Reshaping an antibody against a YrhB domain

A phenylalanine on a helix, touched by both chains of the starting antibody, marks this site on the YrhB domain-containing protein of Chromobacterium violaceum. Every structure and binding effect here is computed, not measured.

Target sequence: MKVEDALVMARDYIAKNIPPSSNGGRFVIVLDGIAEEDDGWFFPYQTEKFLETKDLQFSVVGNWPVFVSKDGRIGLRRFGAPFSPKLEE

Starting antibody Fv: VH: EVQLVESGGGLVRPGRSLRLSCTVSGFTVSSSDMSWVRQAPGKGLEWISFIMPGPPGGTKEYAASVKGRFTISRDDSKNIAYLQMNSLKTEDTAVYYCTRFDPHPDPGEDVSKRYVWGQGTTVTVSS VL: DIQMTQSPSSLSASVGDRVTITCRTSQDVSKYLAWYQQKPGKAPKLLIFDASSLFTGVPSRFSGSGSGTVFTLTISSLQPEDFAAYYCQQLRKLPLTFGQGTRLEIK

Computed backbone of the complex, before any changes:
């Protein structure tokens, strides 16, 4: 799997599974924040309204990034845990 | 008990690079909004960079005066924030402060932890 | 960017005077405004957060008021240790801009 394919999957996952913020509206992937591990990629996300306006009232913190494994599994993966990630199913 | 200690300042020639470090104690750098603020000699305070808490590659923002030249980052295992300063100019001469300005406070969080300044480190860019 | 304008830019006053410094913002920042004091060679110290909340250990002669786009810092009876520079900062919207500062000098 290539990162471009994983990005499509991550966007679809967000659209289906992550309801919009009451303040900031829908979530989008922070492209500059994409991080690769040996077994997949982290796709952090933030409200579109914060990214457009830079108004902190629309921002969200503490949300777990979308992780897409190179074998095609997808889920939210906790940041800051030991690097032994477990896919959410 | 909350402390921010800057290091890495010094004299450099224009066009060179320098990395500032901010050693943090009393809270976890990865769980906090962190900023860099600078003050040129005899001038006011200028906010220059911000990193949000969260995953690797969390949201970063920069003042227009440094965007494209400076990079904020953190090393969560060492509890250190960094400011990488590239293509330095004489107008970058300033005291650089690392700061915590926490616009996302937890309801019970002590205010003394929300507005914290280091003592600063001096960067002089001169030919 | 939200422009922050302090007035006056400098001020001469005597011990015991009442001093008022104004910060005007180019956009609504709600209550998300802080006031700092800075003495030469020192890092800024927080005086007021959230527009009007007095930080722990700050003397009660300092007070803040306002919301939205106009804010004031008041020193009710000026003391010798209050001669310093004063800055406002908005914390609503990135970049987290500061006012240009107000220098308070002894008359």
């Amino acid at each position: 799997m290539k990162v471009e394919d994983a990005l499509v999957m991550a966007r679809d996952y967000i659209a289906k599974n992550i309801p919009p913020s009451s303040n900031g509206g829908r979530f989008v992937i922070v492209l500059d924040g994409i991080a690769e591990e040996d077994d997949g990629w982290f796709f952090p996300y933030q409200t579109e309204k914060f990214l457009e306006t830079k108004d902190l009232q629309f921002s969200v913190v503490g949300n777990w990034p979308v992780f897409v494994s190179k074998d095609g599994r997808i889920g939210l993966r906790r940041f800051g845990a030991p690097f032994s990630p477990k896919l959410e199913e | 008990e909350v402390q921010l200690v800057e290091s890495g300042g010094g004299l450099v020639r224009p066009g060179r690079s320098l990395r500032l470090s901010c050693t943090v104690s009393g809270f976890t750098v990865s769980s906090s909004d962190m900023s860099w603020v600078r003050q040129a000699p005899g001038k006011g305070l200028e906010w220059i960079s911000f990193i949000m808490p969260g995953p690797p590659g969390g949201t970063k923002e920069y003042a227009a005066s440094v965007k494209g030249r400076f990079t904020i980052s953190r090393d969560d295992s060492k509890n250190i924030a960094y400011l990488q300063m590239n293509s330095l100019k004489t107008e970058d001469t300033a005291v650089y402060y690392c700061t915590r300005f926490d616009p996302h406070p937890d309801p019970g969080e002590d205010v003394s932890k929300r507005y914290v300044w280091g003592q600063g480190t001096t960067v002089t860019v001169s030919s | 960017d939200i422009q922050m304008t302090q007035s006056p830019s400098s001020l001469s006053a005597s011990v015991g005077d009442r001093v008022t410094i104004t910060c005007r913002t180019s956009q609504d920042v709600s209550k998300y405004l802080a006031w700092y004091q800075q003495k030469p060679g020192k890092a800024p110290k927080l005086l007021i957060f959230d527009a009007s909340s007095l930080f722990t250990g700050v003397p009660s002669r300092f007070s803040g008021s306002g919301s939205g786009t106009v804010f004031t810092l008041t020193i009710s009876s000026l003391q010798p240790e209050d001669f310093a520079a004063y800055y406002c900062q908005q914390l609503r919207k990135l970049p987290l801009t500061f006012g240009q500062g107000t220098r308070l000098e002894i008359k």

Numbering runs sequentially along each chain. Each mutant is built from and compared with the reference, the best design so far.

1. In heavy-chain CDR-H2, Pro53 touches target Val61, Pro55 meets target Pro65 and Phe79, and Pro56 also meets Phe79. Does P53S/P55Y/P56Y gain or lose affinity? It loses predicted affinity. Ser53 and Tyr56 keep the old partners, while Tyr55 moves to target Pro44 and Trp64. Proline restrains a backbone, so removing three may loosen the loop.

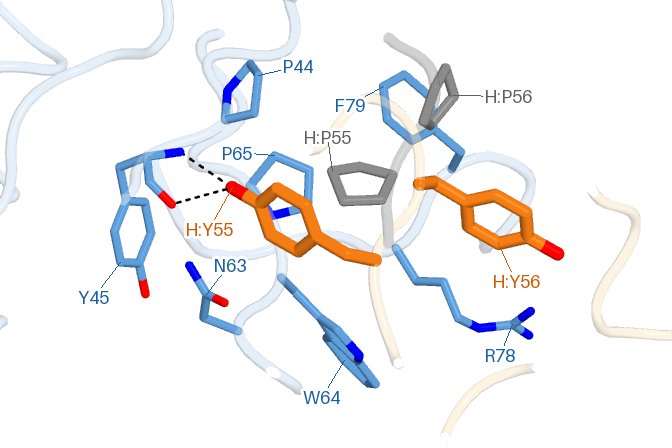
Heavy-chain P55Y/P56Y near target Pro44, Trp64, Pro65 and Phe79, with old side chains gray, new ones orange and target residues blue. Only one of the repeated predictions is pictured each time, with dashes for its possible hydrogen bonds; a bond that most other predictions lack is treated as absent in the text.

2. Heavy-chain Pro55 rests against target Pro65 and Phe79; in CDR-H3, Pro103 touches target Leu56 and Val111 has no lasting contact. Does binding go down after P55R/P103Y/V111E? No, predicted binding goes up, and this becomes the reference. Arg55 keeps Phe79, Glu111 stays free, and Tyr103 adds target Gln57, hydrogen bonding to its backbone. Heavy-chain Pro56 now also reaches target Ala35, Phe42 and Pro65, so either loop could supply the gain.

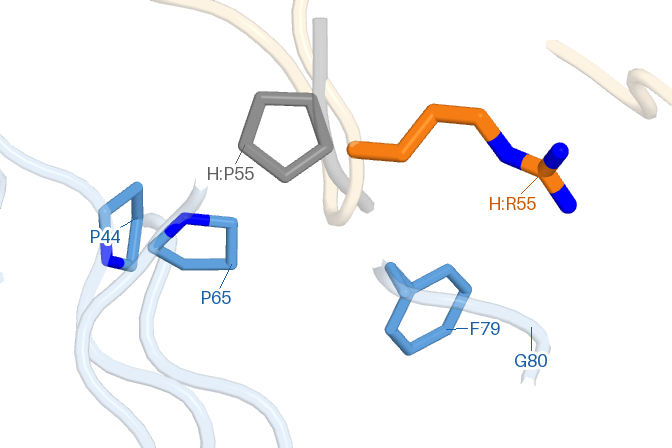
Heavy-chain P55R beside target Pro44, Pro65 and Phe79.

3. Heavy-chain Met52 touches target Phe50, Arg55 touches target Phe79, and Tyr103 spans target Leu56 and Gln57. Would M52S/R55T/Y103L make binding worse or better? Worse, by prediction. Thr55 retains Phe79, but Ser52 lets go of Phe50 and Leu103 holds only Leu56. The smaller side chains probably cover too little surface.

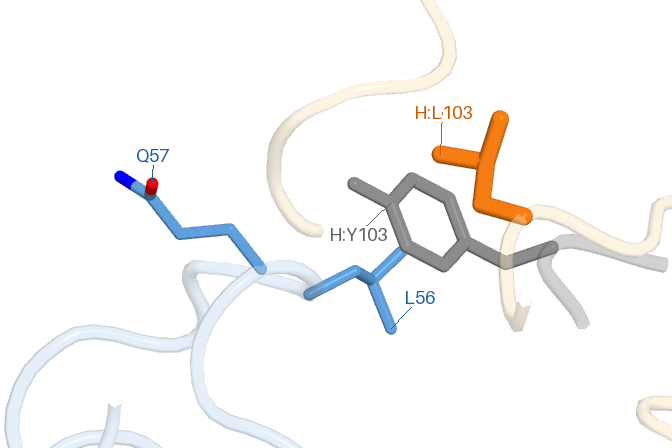
Heavy-chain Y103L with target Leu56 and Gln57.

4. Light-chain Leu94, in CDR-L3, lies against target Phe50 and shares a backbone hydrogen bond with target Lys54. Is affinity gained or lost when L94Y joins heavy-chain R55N/Y103N, which replaces partners of target Phe79, Leu56 and Gln57? Predicted affinity falls sharply. Asn55 keeps Phe79, but Asn103 only grazes Leu56. Tyr94 leans on Lys54, whose salt bridge to heavy-chain framework residue Glu61 disappears. Lost packing at 103 and crowding at 94 may both contribute.

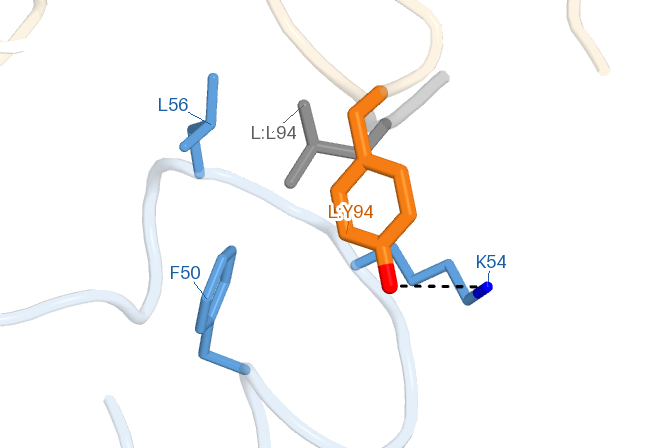
Light-chain L94Y among target Phe50, Lys54 and Leu56.

5. Heavy-chain Pro56 nestles among target Ala35, Phe42, Pro65 and Phe79, while Thr59, also in CDR-H2, meets target Phe50 and Tyr103 meets target Leu56 and Gln57. Does binding drop with P56T/T59S/Y103L? Yes, modelled binding drops. The antibody shifts, Thr56 and Ser59 merely skim the surface, and Leu103 loses Gln57. Weakening several nonpolar anchors together may let it slide.

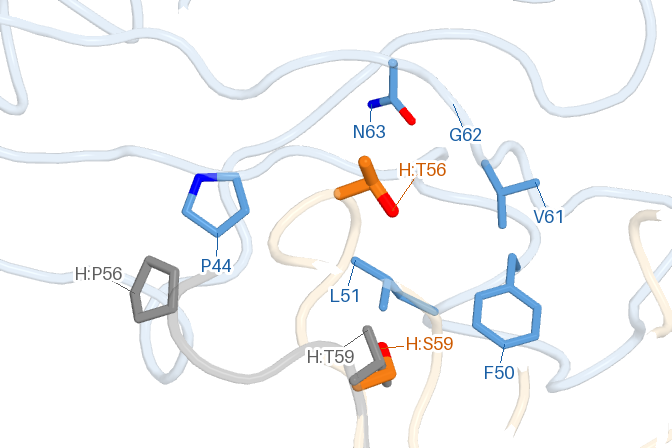
Heavy-chain P56T/T59S near target Pro44, Phe50 and Val61, with the old binder overlaid on the new pose.

6. Heavy-chain Arg55 and Pro56 cover the patch around target Phe79, and light-chain Leu94 meets target Phe50 and Lys54. Would heavy-chain R55K/P56S with light-chain L94Y bind worse or better? Far worse, the prediction says. In a shifted pose, Lys55 meets target Gly62 and Trp64, Ser56 meets target Gln46 and Val61, and heavy-chain Pro53 loses Val61. Tyr94 keeps leucine's contacts. Leaving the Phe79 patch is a likely cost, though bulk at 94 may add to it.

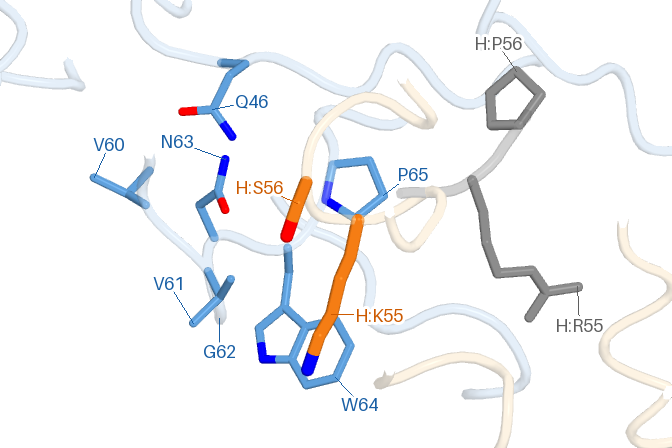
Heavy-chain R55K/P56S near target Gln46, Val61, Gly62 and Trp64, with the old binder overlaid on the new pose.

7. Light-chain Arg92, in CDR-L3, forms a salt bridge with target Asp55 and a backbone hydrogen bond with target Leu56. Does R92Y gain or lose affinity? It loses computed affinity. Tyr92 keeps the backbone bond and hydrogen bonds to target Gln57, while light-chain Lys93 takes over the bridge. A bulky neutral ring may suit this acidic spot less well than arginine.

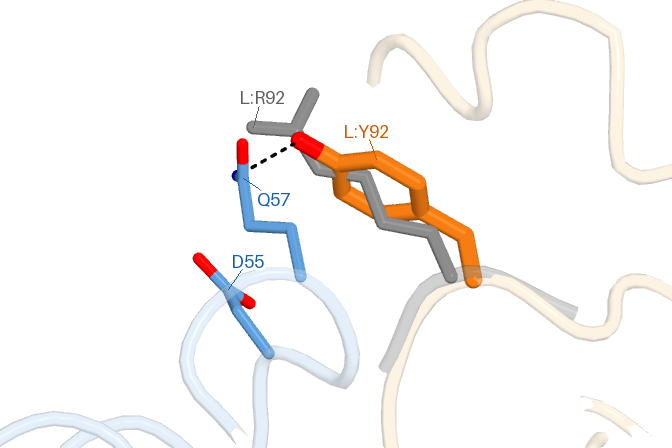
Light-chain R92Y beside target Asp55 and Gln57.

8. Light-chain Leu94 offers target Phe50 a nonpolar side chain. Does binding go down after L94D? Yes, it is predicted to. Asp94 keeps the backbone bond to target Lys54 but leaves Phe50, and new contacts elsewhere, including light-chain Leu96 with target Leu56, do not compensate. A carboxylate probably pays to shed water beside this hydrophobic surface.

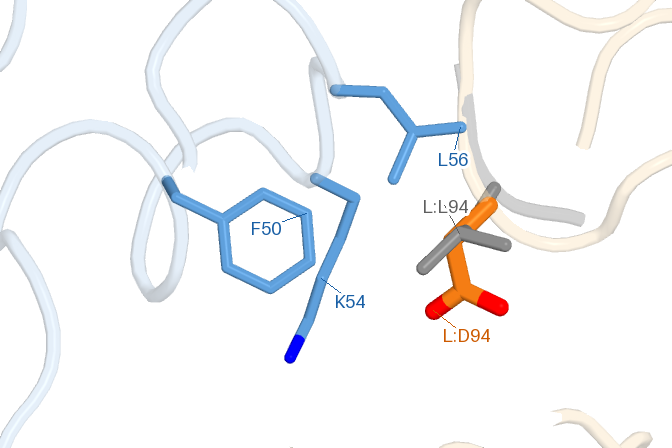
Light-chain L94D with target Phe50, Lys54 and Leu56.

9. Heavy-chain Tyr103 bonds to the backbone of target Gln57, while light-chain Arg92 pairs with target Asp55 and Leu94 touches target Phe50. Would heavy-chain Y103F with light-chain R92N/L94A be worse or better? Neither, by prediction, so the reference stands. Those interactions vanish, but Phe103 still covers target Leu56 and Gln57. Light-chain Asn92 and Tyr32 engage Gln57, and heavy-chain Thr59 hydrogen bonds to target Gln46. These gains may offset the losses, suggesting that even the salt bridge is replaceable.

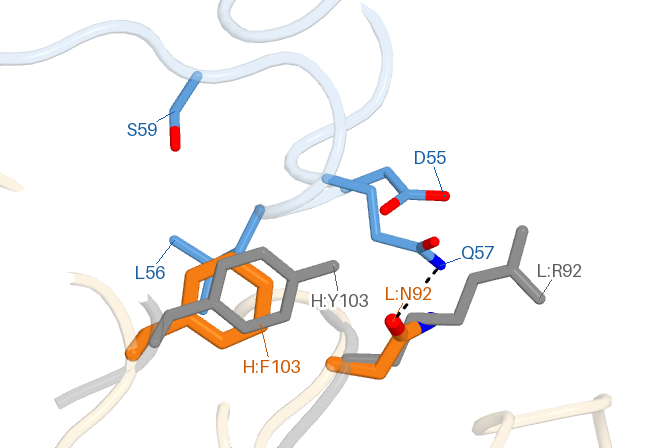
Light-chain R92N and heavy-chain Y103F around target Asp55, Leu56, Gln57 and Ser59.

10. Heavy-chain Pro53 and His104 both touch target Val61, and light-chain Lys93 lies along target Lys54 and Asp55. Does heavy-chain P53S/H104S with light-chain K93R gain or lose affinity? The predicted loss is large. Arg93 adds a salt bridge to Asp55 and a hydrogen bond to the backbone of target Thr53, but Ser53 hardly reaches Val61 and Ser104 disengages. Uncovering that valine plausibly outweighs the polar gains.

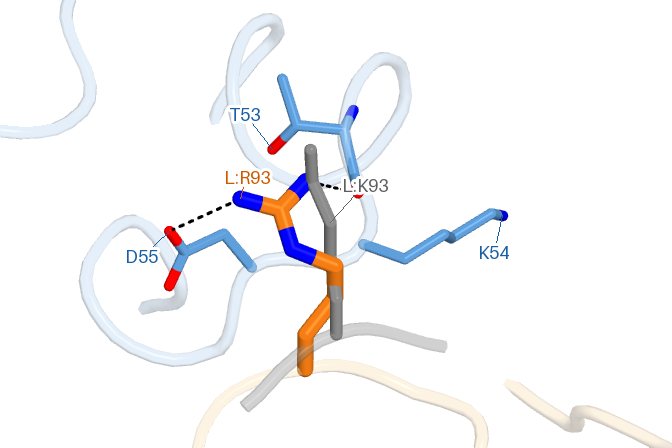
Light-chain K93R beside target Thr53, Lys54 and Asp55.

11. Heavy-chain Pro56 sits among target Ala35, Phe42, Pro65 and Phe79. Does binding fall with P56E alone? Yes, computed binding falls. Glu56 retains only Phe79, although heavy-chain Met52 picks up target Val61. A compact nonpolar ring seems to fit this patch better than a flexible, charged side chain.

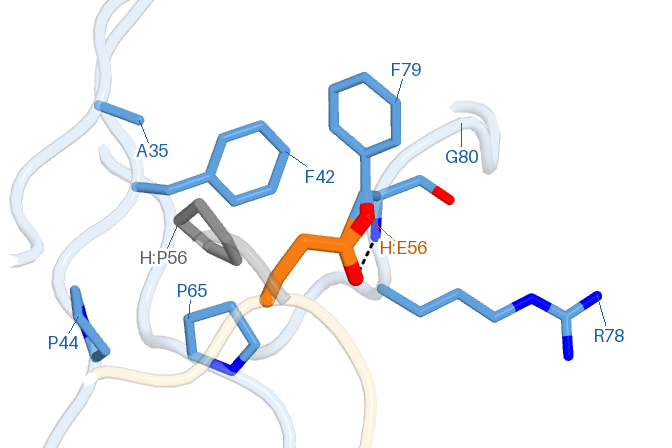
Heavy-chain P56E among target Ala35, Phe42, Pro65 and Phe79.

12. Heavy-chain Thr59 touches only target Phe50. Would T59Y make binding worse or better? Better, by prediction, and the mutant becomes the reference. Tyr59 extends across target Phe50, Leu51 and Lys54, while heavy-chain Glu61 no longer rests against Lys54. The ring probably buries helix surface that threonine cannot reach.

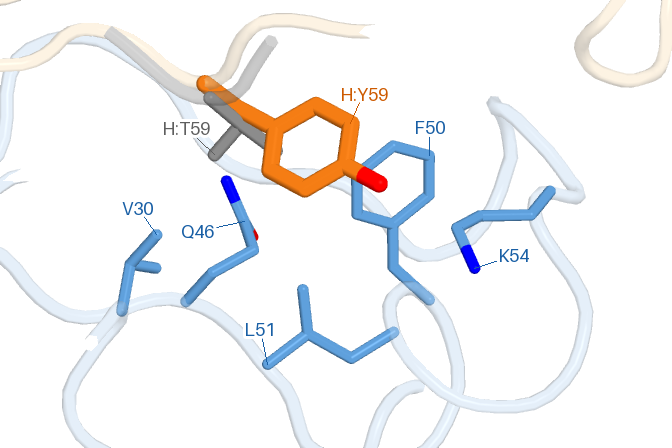
Heavy-chain T59Y with target Phe50, Leu51 and Lys54.

13. Heavy-chain Thr28 in CDR-H1, and Pro105 and Glu109 in CDR-H3, have no stable target partner. Does T28N/P105S/E109D gain or lose affinity? Neither; predicted affinity is roughly conserved, and the reference stays. The replacements also make no lasting contact, which may explain the indifference, although heavy-chain Tyr59 slips off target Lys54.

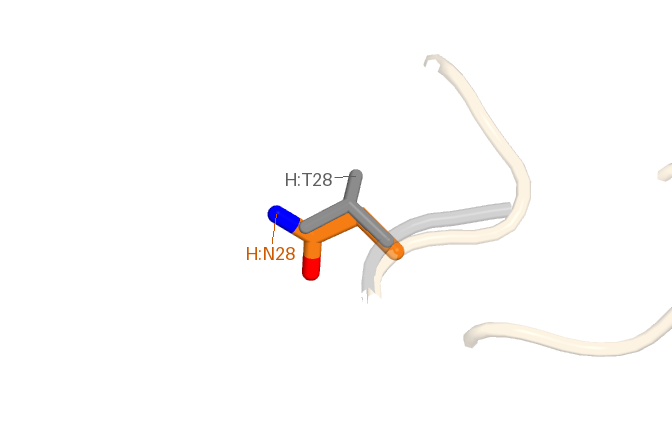
Heavy-chain T28N, with no target residue near enough to draw.

14. Light-chain Val29, in CDR-L1, sits off the interface. Does binding go down after V29I? No, it stays about level in the model, and the mutation is set aside. Ile29 likewise misses the target, so its extra carbon presumably adds little.

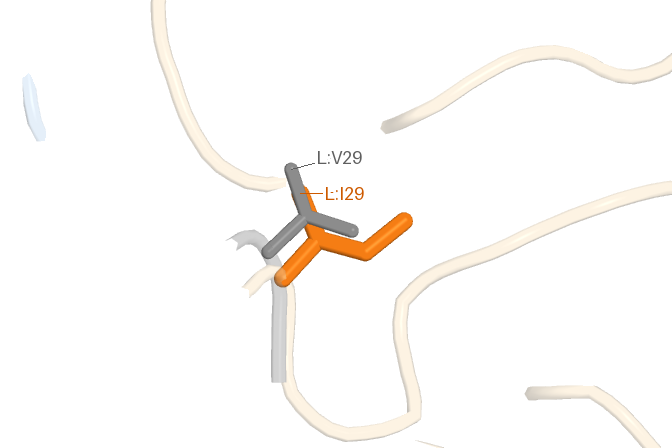
Light-chain V29I, with no target residue in drawing range.

15. Heavy-chain Pro56 occupies the target's Phe79 patch, Tyr59 spans target Phe50, Leu51 and Lys54, and light-chain Leu91 brushes target Leu56. Would heavy-chain P56A/Y59F with light-chain L91F bind worse or better? Worse, as computed. Ala56 loses the patch, Phe59 trades Lys54 for target Val30, and Phe91 remains marginal. Alanine may be too small here, though its effect is not isolated.

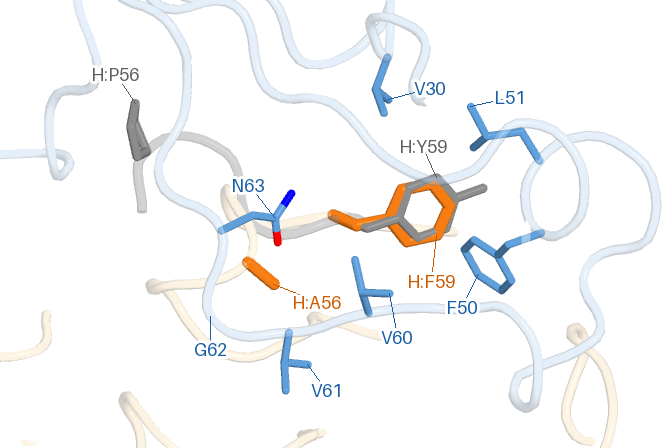
Heavy-chain P56A/Y59F near target Val30, Phe50, Leu51 and Val61, with the old binder overlaid on the new pose.

16. Heavy-chain Gly57 has no steady partner, unlike Pro56 at the target's Phe79 patch and Tyr59 at its Phe50 helix. Does P56Y/G57K/Y59M gain or lose affinity? It loses predicted affinity. Tyr56 keeps the patch and hydrogen bonds to target Glu37, Lys57 grazes target Ala35, and Met59 misses target Lys54. Heavy-chain Arg55 swings from Phe79 to target Gly62 and Trp64, hinting that replacing proline and glycine distorts the turn.

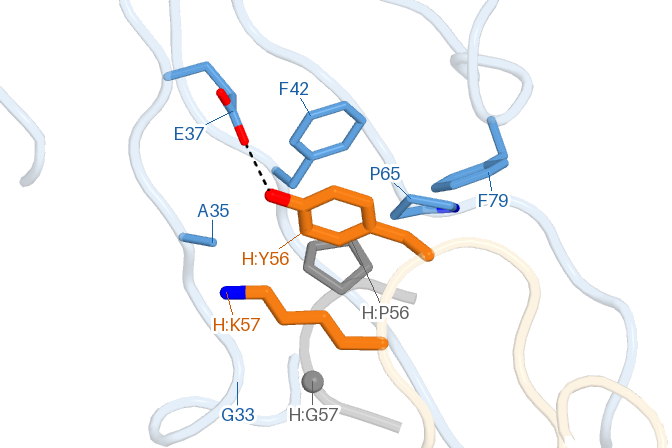
Heavy-chain P56Y/G57K near target Ala35, Glu37, Phe42 and Phe79.

17. Heavy-chain Ser31 in CDR-H1, Gly58 in CDR-H2 and light-chain Val29 all lack lasting target contacts. Does binding drop with heavy-chain S31A/G58P plus light-chain V29I? No, predicted binding rises, making this the reference. Contacts do not explain it: none of the new residues engages the target, and heavy-chain Phe50 loses target Leu56. V29I alone changes little, and Pro58 might stiffen its loop, but that is conjecture.

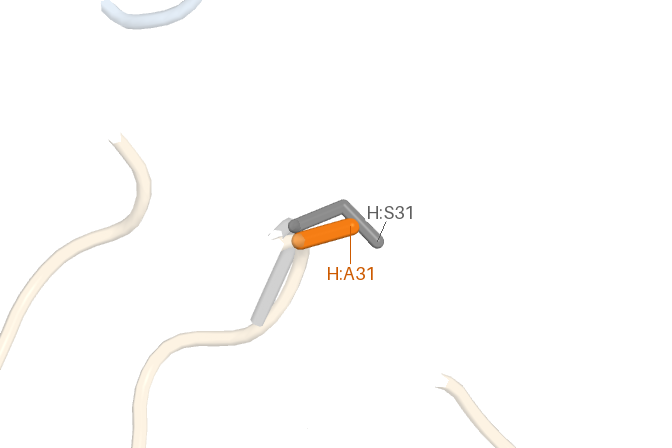
Heavy-chain S31A, with no target residue close enough to show.

18. Heavy-chain Tyr59 still covers target Phe50, Leu51 and Lys54. Would reverting it with Y59T be worse or better? Worse, by prediction. Thr59 reaches only Phe50, supporting the idea that the ring's wider coverage matters in this background too.

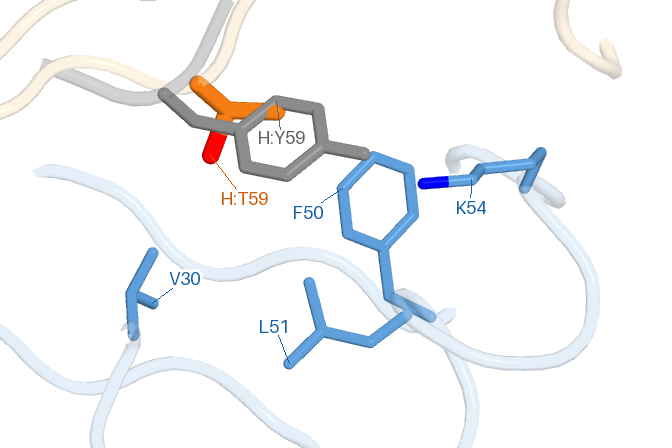
Heavy-chain Y59T beside target Phe50, Leu51 and Lys54.

The best design overall is mutant 17, carrying heavy-chain S31A/P55R/G58P/T59Y/P103Y/V111E and light-chain V29I. It is predicted to bind far better than the start, with a confidently modelled interface.

Final sequence: VH: EVQLVESGGGLVRPGRSLRLSCTVSGFTVSASDMSWVRQAPGKGLEWISFIMPGRPGPYKEYAASVKGRFTISRDDSKNIAYLQMNSLKTEDTAVYYCTRFDYHPDPGEDESKRYVWGQGTTVTVSS VL: DIQMTQSPSSLSASVGDRVTITCRTSQDISKYLAWYQQKPGKAPKLLIFDASSLFTGVPSRFSGSGSGTVFTLTISSLQPEDFAAYYCQQLRKLPLTFGQGTRLEIK

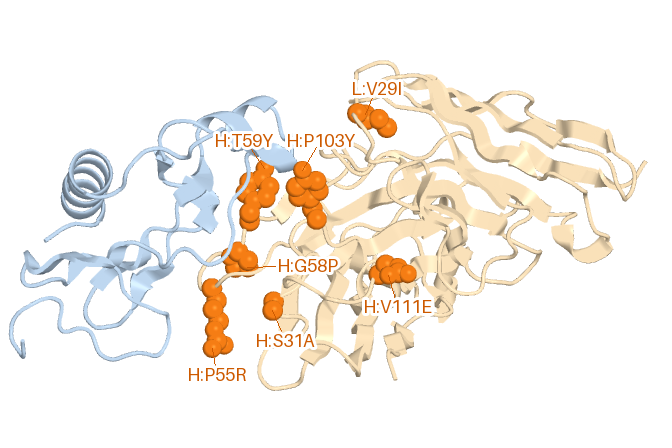
The final complex, with the target pale blue, the binder pale orange and side chains that differ from the start as orange spheres.

For this target, the predictions favor broad cover of its nonpolar surface. On the heavy chain, that means tyrosine at 59 over target Phe50 and Leu51, with Met52 alongside, and an aromatic ring at 103 over target Leu56 and Gln57. It also means Pro56 in the patch formed by target Ala35, Phe42 and Phe79, with Arg55 beside it, and Pro53 and His104 against target Val61. The evidence is cleanest at 56 and 59, where single mutations isolate the effect.

On the light chain, the predictions favor Arg92, Lys93 and Leu94, with backbone hydrogen bonds to target Lys54 and Leu56 and a positive charge near target Asp55, although Asn92 and Ala94 are tolerated in one combination. They disfavor tyrosine at 92, and aspartate or probably tyrosine at 94. They also argue against replacing the heavy-chain prolines at 53 and 56, or shrinking the heavy-chain anchors to small polar side chains, even when new hydrogen bonds or salt bridges appear in exchange.